Engineer: The target is thioredoxin from Bacillales: MKELQENELESIKDDVYLLYLYTPFCGTCQLAAKMLSVAEEMLPGVAFYKNNVNYSPVFAKAFQIESVPCFLLFKDGKLVEKGYAFRSVSYLYELIKQKTSETSSM

The starting antibody Fv, numbered sequentially along each chain, is: VH: EVQLVQSGAEVKKPGESLKISCKGSGYTFQNSMIGWVRQMPGKGLEWMGDIQIFTSRTYYSEKFKVQVTISADKSISTAYLQWSSLKASDTAMYYCAREDSIAWRPYDYWGQGTLVTVSS VL: DIVMTQTPLSLSVTPGQPASISCRSSQSLLSNYGRNDLHWYLQKPGQSPQLLIYEVSKRFEGVPDRFSGSGSGTDFTLKISRVEAEDVGVYYCMQDVQRPYTFGQGTKVEIK

Analyst: Every structure and ranking here comes from prediction, and none from measurement.

Engineer: The first candidate is I102Y/W104I in the heavy chain (HC). Ile102 rests against target Phe63 and Gln64, while Trp104 contacts target Val80 and hydrogen-bonds to the Leu79 backbone. What happens?

Analyst: It ranks worse than the start, which remains the incumbent. No reliable pose emerges, and either mutation could be disturbing the fit of CDR-H3.

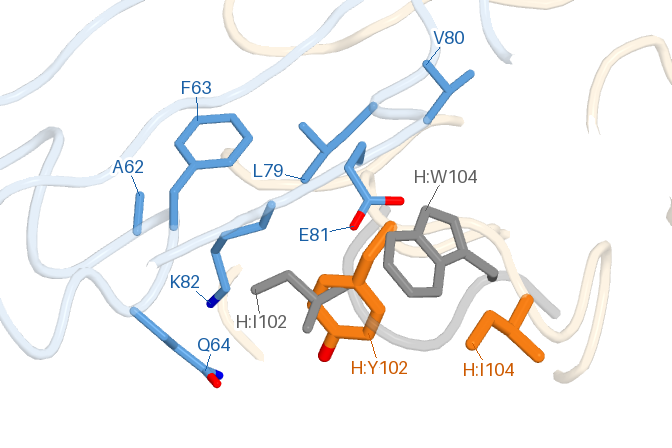
HC I102Y/W104I is overlaid on the incumbent's pose, with old side chains gray, new ones orange and target residues, including Phe63 and Val80, blue. Each close-up shows one of several predicted models, with close polar atoms joined by dashes; the text counts only contacts that most of the models share.

Engineer: What about HC I102L with Y101V in the light chain (LC)? HC Ile102 meets target Phe63 and Gln64, and LC Tyr101 grazes target Lys78.

Analyst: The modelled interface deteriorates, and the new contacts are uncertain. Leucine is still hydrophobic, so its different branching may matter, or the cost may lie in losing the tyrosine.

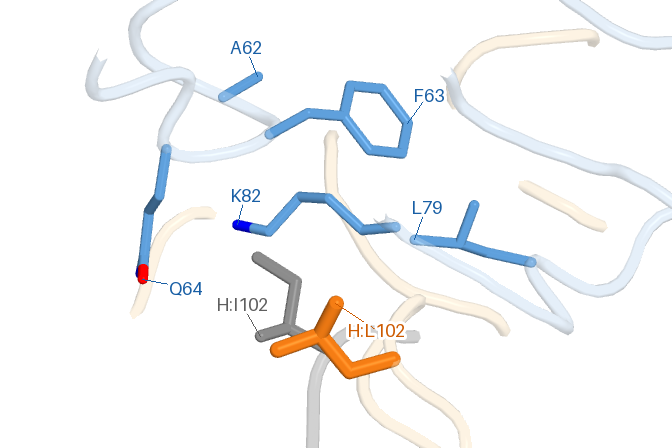
HC I102L is overlaid on the incumbent's pose near target Phe63 and Gln64.

Engineer: And HC T55N/LC S28R? HC Thr55 brushes target Leu9 and Glu10, while LC Ser28 has no consistent partner.

Analyst: This ranks worse, with no dependable pose. Such sparse original contacts do not explain the decline.

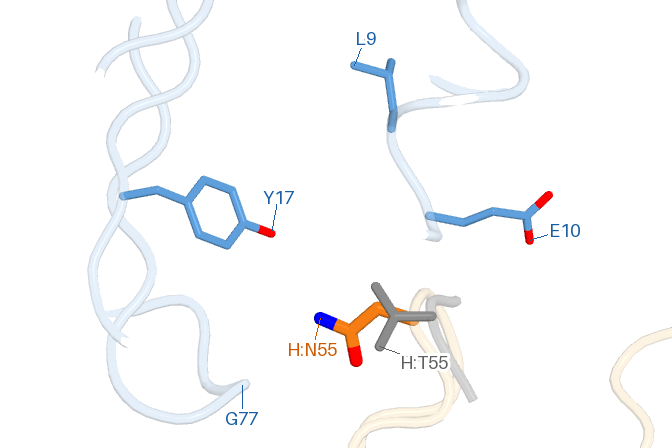
HC T55N is shown near target Leu9 and Glu10.

Engineer: LC Asn32, in CDR-L1, lies against target Gln98 and hydrogen-bonds with it. How does N32F fare?

Analyst: It ranks far worse and cannot be placed reliably. Phenylalanine brings a bulky ring with no hydrogen-bonding groups, which probably suits this polar spot poorly.

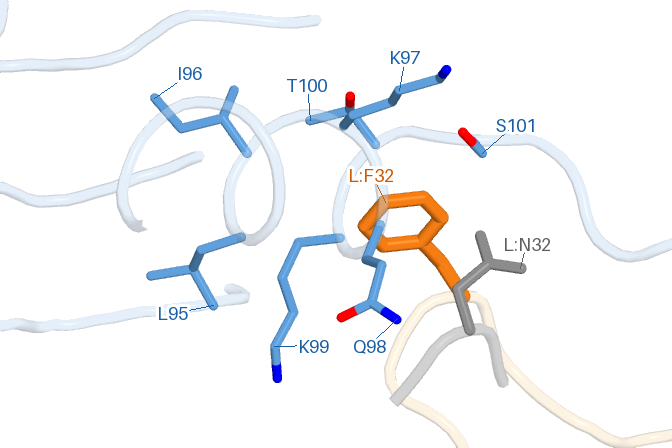
LC N32F is overlaid on the incumbent's pose near target Gln98 and Lys99.

Engineer: Take HC S101A/LC Y101N. The serine only skims target Leu79, as the tyrosine does target Lys78.

Analyst: The modelled interface deteriorates sharply, leaving no trustworthy pose. Those light contacts hardly account for it, though either residue might help shape the CDR3 loops.

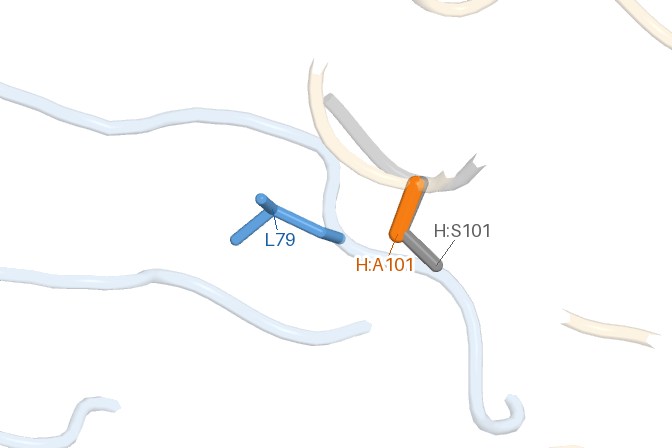
HC S101A is shown beside target Leu79.

Engineer: How about HC Q30I/R57K? Gln30 grazes target Val58. Arg57 forms a salt bridge with target Asp15 and hydrogen-bonds to the backbone of target Lys13 and Asp14.

Analyst: It ranks better and becomes the incumbent. HC Ile30 settles against Ala62 in a target helix, while HC Lys57 keeps the positive charge and the same interactions. The added hydrophobic packing is a plausible reason, but neither mutation appears alone.

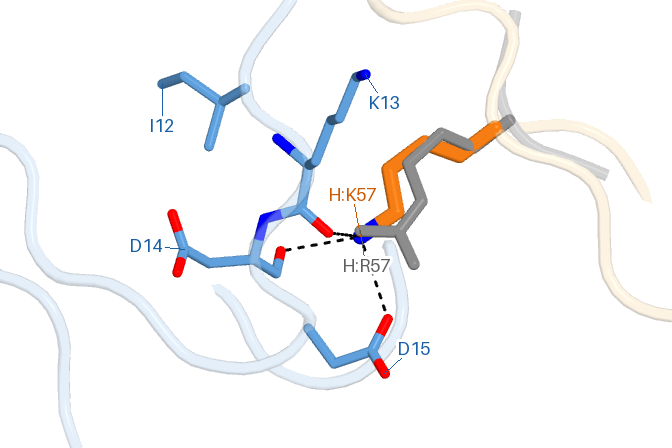
HC R57K is shown with target Lys13, Asp14 and Asp15.

Engineer: On that background, what does HC I102W do where isoleucine meets target Phe63 and Gln64?

Analyst: The candidate ranks far worse, and its pose is unresolved. The large indole probably does not fit. A need for isoleucine's shape would also agree with the tyrosine and leucine candidates, although both carry another mutation.

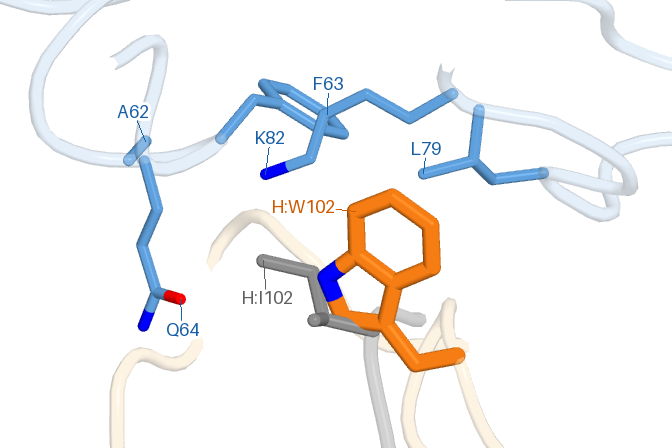
HC I102W is shown near target Phe63 and Gln64.

Engineer: And HC W104Y? Trp104 leans on target Val80 and hydrogen-bonds to the backbone of target Leu79.

Analyst: The modelled interface improves, so W104Y is carried forward. Yet HC Tyr104 merely brushes target Lys78. Elsewhere, HC Lys57 gains packing against target Lys13, but HC Asn31 and Ile102 lose theirs against target Ala62 and Gln64, respectively, and LC Asn32 loses its hydrogen bond to the target Gln98 backbone. These contacts do not explain the gain; perhaps a smaller aromatic ring lets the Fv settle differently.

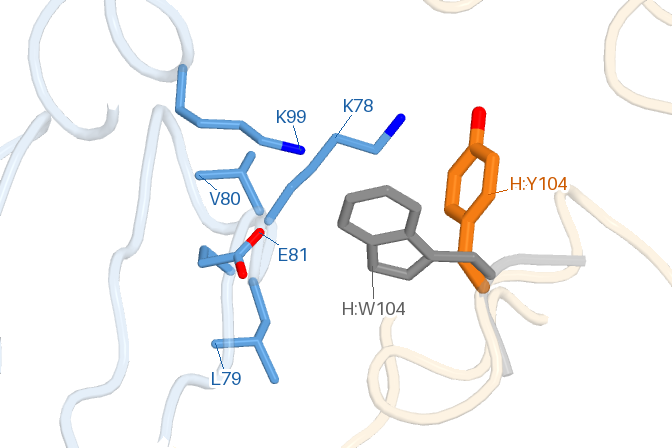
HC W104Y is shown with target Lys78, Leu79 and Val80.

Engineer: HC Thr55 now rests on target Glu10, and HC Ser101 still skims target Leu79. What comes of HC T55E/S101E?

Analyst: It ranks far worse, without a reliable pose. HC Glu55 may repel target Glu10, and HC Glu101 would put a charge near a hydrophobic leucine. Either could be responsible.

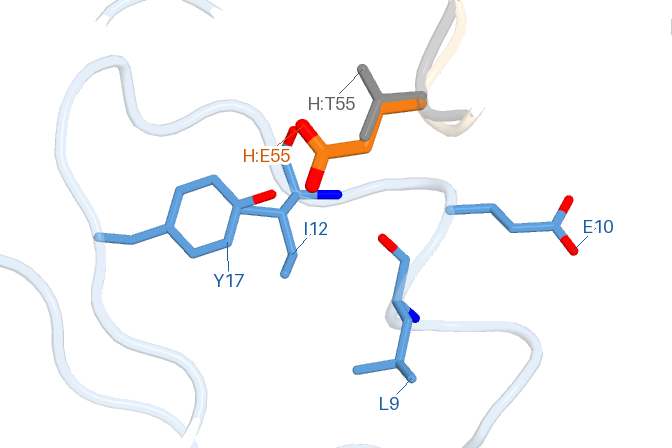
HC T55E is overlaid on the incumbent's pose near target Leu9 and Glu10.

Engineer: Consider HC E99Q/LC R99N. HC Glu99 makes a salt bridge with target Lys78, and LC Arg99 lies against target Asp76, hydrogen-bonding to its backbone.

Analyst: The modelled interface deteriorates. The Fv adopts a different pose, in which neither new residue keeps a consistent contact. Neutral glutamine cannot form the salt bridge and asparagine lacks arginine's reach, so both may loosen the predicted hold on this stretch.

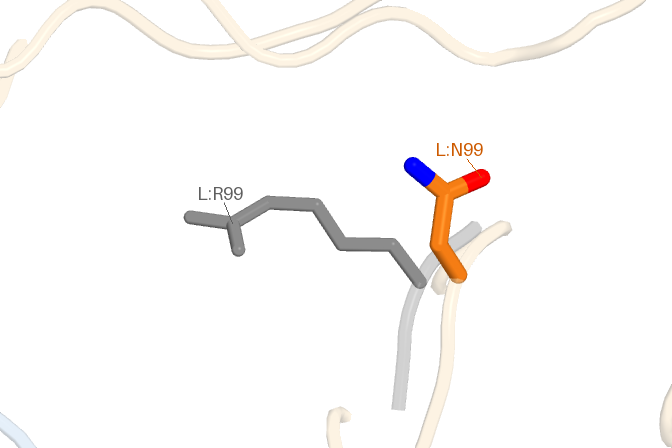
LC R99N is shown with the incumbent overlaid on the new pose and no target residue near enough to draw.

Engineer: LC Asn32 now makes only glancing contact with target Gln98, Ser101 and Glu102. What does N32S do?

Analyst: The ranking is essentially unchanged, and the incumbent stays. LC Ser32 hydrogen-bonds to target Lys75 and to the backbone of target Lys99 and Ser101, also nestling against that serine. However, LC Asp96 loses its backbone hydrogen bond to target Lys78. A small polar residue seems acceptable, but extra hydrogen bonds need not bring a net gain.

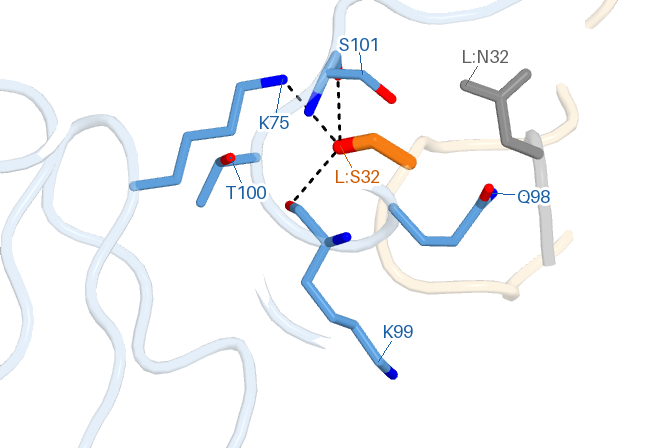
LC N32S is shown near target Lys75, Lys99 and Ser101, with the incumbent overlaid on the new pose.

Engineer: What about HC I30M/E99W? Ile30 contacts target Ala62, and Glu99 pairs with target Lys78.

Analyst: That ranks far worse, and no dependable placement emerges. Trading a salt bridge for a bulky neutral ring is a likely cause, though the longer, flexible methionine may contribute.

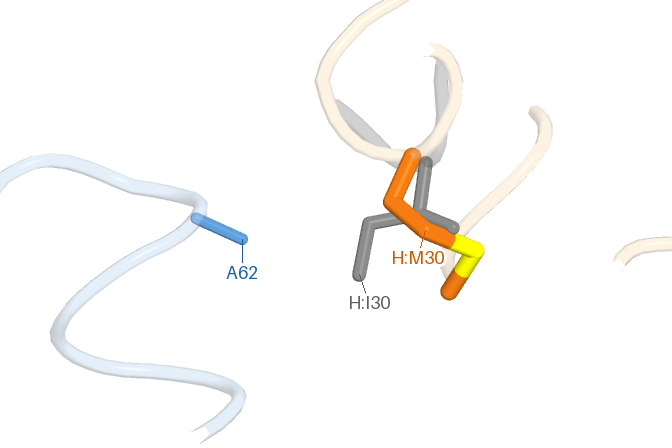
HC I30M is overlaid on the incumbent's pose beside target Ala62.

Engineer: And LC L30V, where leucine just reaches target Thr103?

Analyst: The modelled interface holds about level, so the incumbent keeps leucine. Valine makes the same faint contact, suggesting that the extra length matters little.

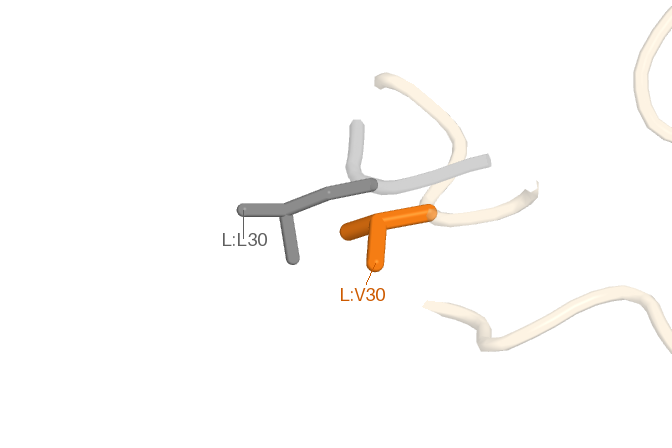
LC L30V is shown with no target residue near enough to draw.

Engineer: Its neighbor, LC Leu29, has no lasting contact with the target. How does L29I compare?

Analyst: It ranks about the same and is not carried forward. Isoleucine also finds no steady partner, and HC Lys57 loses its packing against target Lys13. This conservative swap appears tolerated.

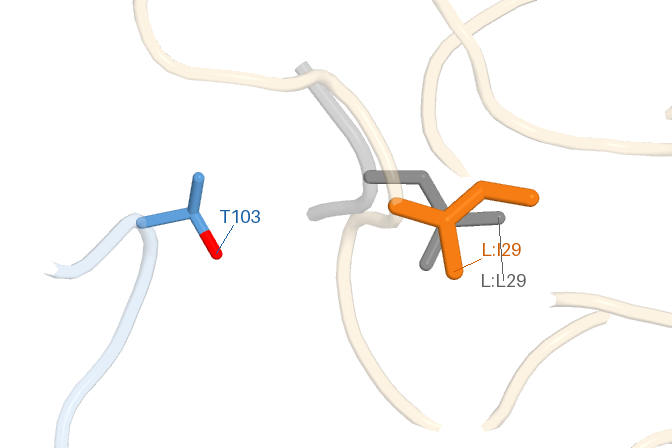
LC L29I is shown with target Thr103.

Engineer: What happens with LC N32K/R99N? Asn32 grazes target Gln98, Ser101 and Glu102, while Arg99 rests against target Asp76 and hydrogen-bonds to its backbone.

Analyst: The modelled interface deteriorates greatly, and the pose is uncertain. Both candidates containing R99N rank worse, which casts suspicion on it without isolating it. A long, positive side chain near target Lys99 could also be unfavorable.

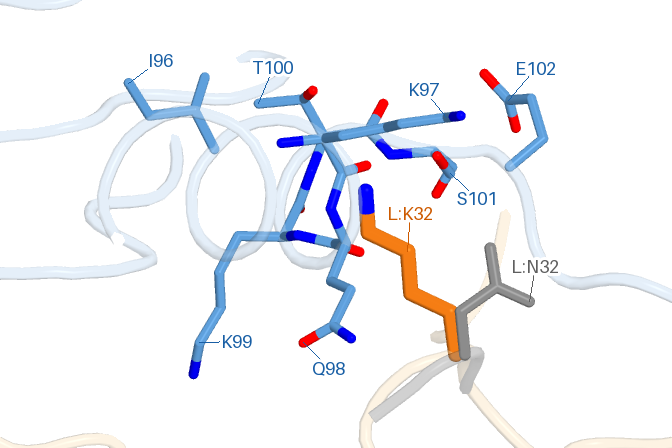
LC N32K is overlaid on the incumbent's pose near target Gln98, Lys99 and Ser101.

Engineer: Take HC N31S/S101G. Asn31 hydrogen-bonds to the backbone of target Ala62 and touches target Phe63, while HC Ser101 skims target Leu79.

Analyst: This candidate ranks better and takes over as the incumbent. HC Ser31 keeps those interactions and adds packing against target Ala62. HC Gly101 still only skims target Leu79, but HC Ile102 regains target Gln64. Serine may fit closer to the helix, and glycine may let CDR-H3 adjust; their contributions cannot be separated.

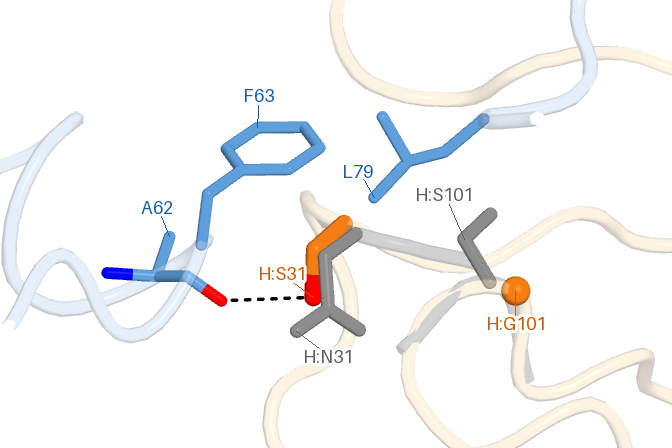
HC N31S/S101G is shown with target Ala62, Phe63 and Leu79.

Engineer: And HC S31Y/Y59N? Ser31 has those contacts with target Ala62 and Phe63. Tyr59 lies across target Asp76 and Gly77, hydrogen-bonding to their backbone.

Analyst: It ranks far worse and yields no reliable pose. HC Tyr31 may crowd the helix, while HC Asn59 is probably too short to replace the ring over the target loop.

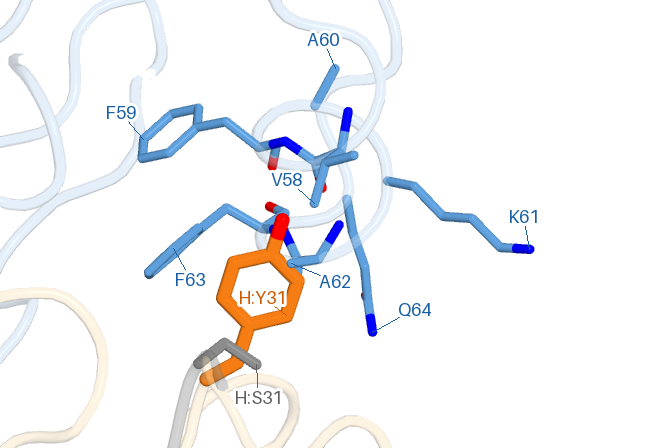
HC S31Y is overlaid on the incumbent's pose near target Ala62 and Phe63.

Engineer: How does HC T55I fare, given that threonine rests on target Glu10?

Analyst: The modelled interface deteriorates. Isoleucine still meets target Glu10, so the contacts alone give no explanation. A preference for a small hydroxyl-bearing residue would fit this and the paired candidates carrying asparagine or glutamate here.

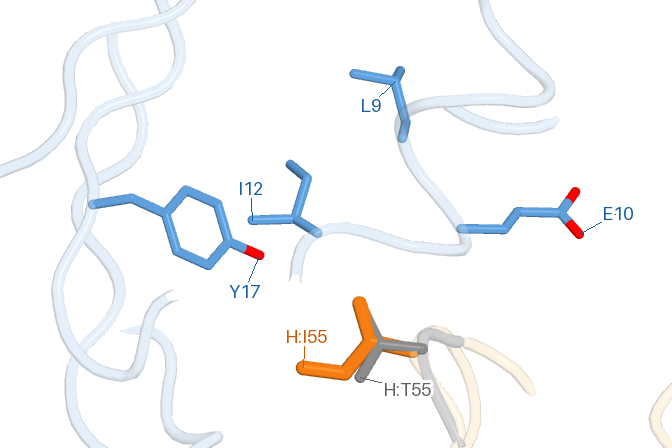
HC T55I is shown near target Leu9 and Glu10.

Engineer: Which design is best overall?

Analyst: The incumbent carrying HC Q30I/N31S/R57K/S101G/W104Y, with LC unchanged. It ranks far better than the start, and its interface is predicted with confidence: VH: EVQLVQSGAEVKKPGESLKISCKGSGYTFISSMIGWVRQMPGKGLEWMGDIQIFTSKTYYSEKFKVQVTISADKSISTAYLQWSSLKASDTAMYYCAREDGIAYRPYDYWGQGTLVTVSS VL: DIVMTQTPLSLSVTPGQPASISCRSSQSLLSNYGRNDLHWYLQKPGQSPQLLIYEVSKRFEGVPDRFSGSGSGTDFTLKISRVEAEDVGVYYCMQDVQRPYTFGQGTKVEIK

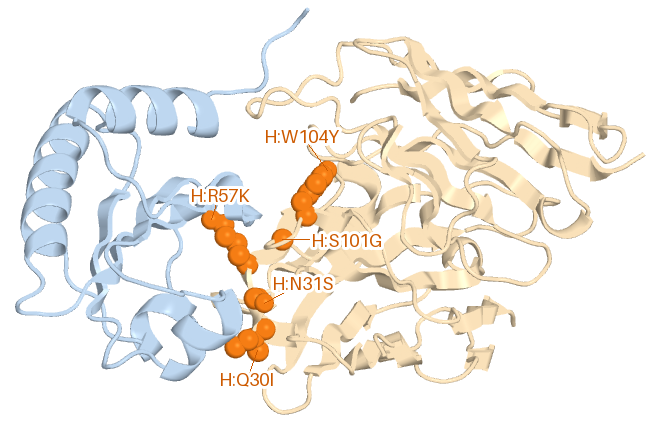
The whole final complex is shown with the target pale blue, the binder pale orange and side chains that differ from the start as orange spheres.

Engineer: What does this target want from a binder?

Analyst: The predictions favor compact side chains around target Ala62, Phe63 and Gln64: branched hydrophobics at HC Ile30 and Ile102, and a small hydrogen-bonding residue at HC Ser31. Aromatic HC Phe54 covers target Leu9, Glu10, Phe59 and Phe63, though no candidate varies it.

They also favor complementary charges, with HC Lys57 facing target Asp15, HC Lys74 facing target Glu10, and HC Glu99 and LC Asp96 meeting target Lys78. LC Tyr101 hydrogen-bonds to that same lysine, while HC Tyr59 and LC Arg99 reach the backbone of the target's Asp76 loop.

Elsewhere, the best-ranked design has HC Thr55, Gly101 and Tyr104, and a small polar residue suits LC position 32. Conservative swaps at LC positions 29 and 30 change little. The predictions argue against large rings at HC position 102 or LC position 32 and isoleucine at HC position 55. Less certainly, since the evidence comes from paired mutations, they disfavor placing an acid beside target Glu10 or removing the partners of target Asp76 and Lys78.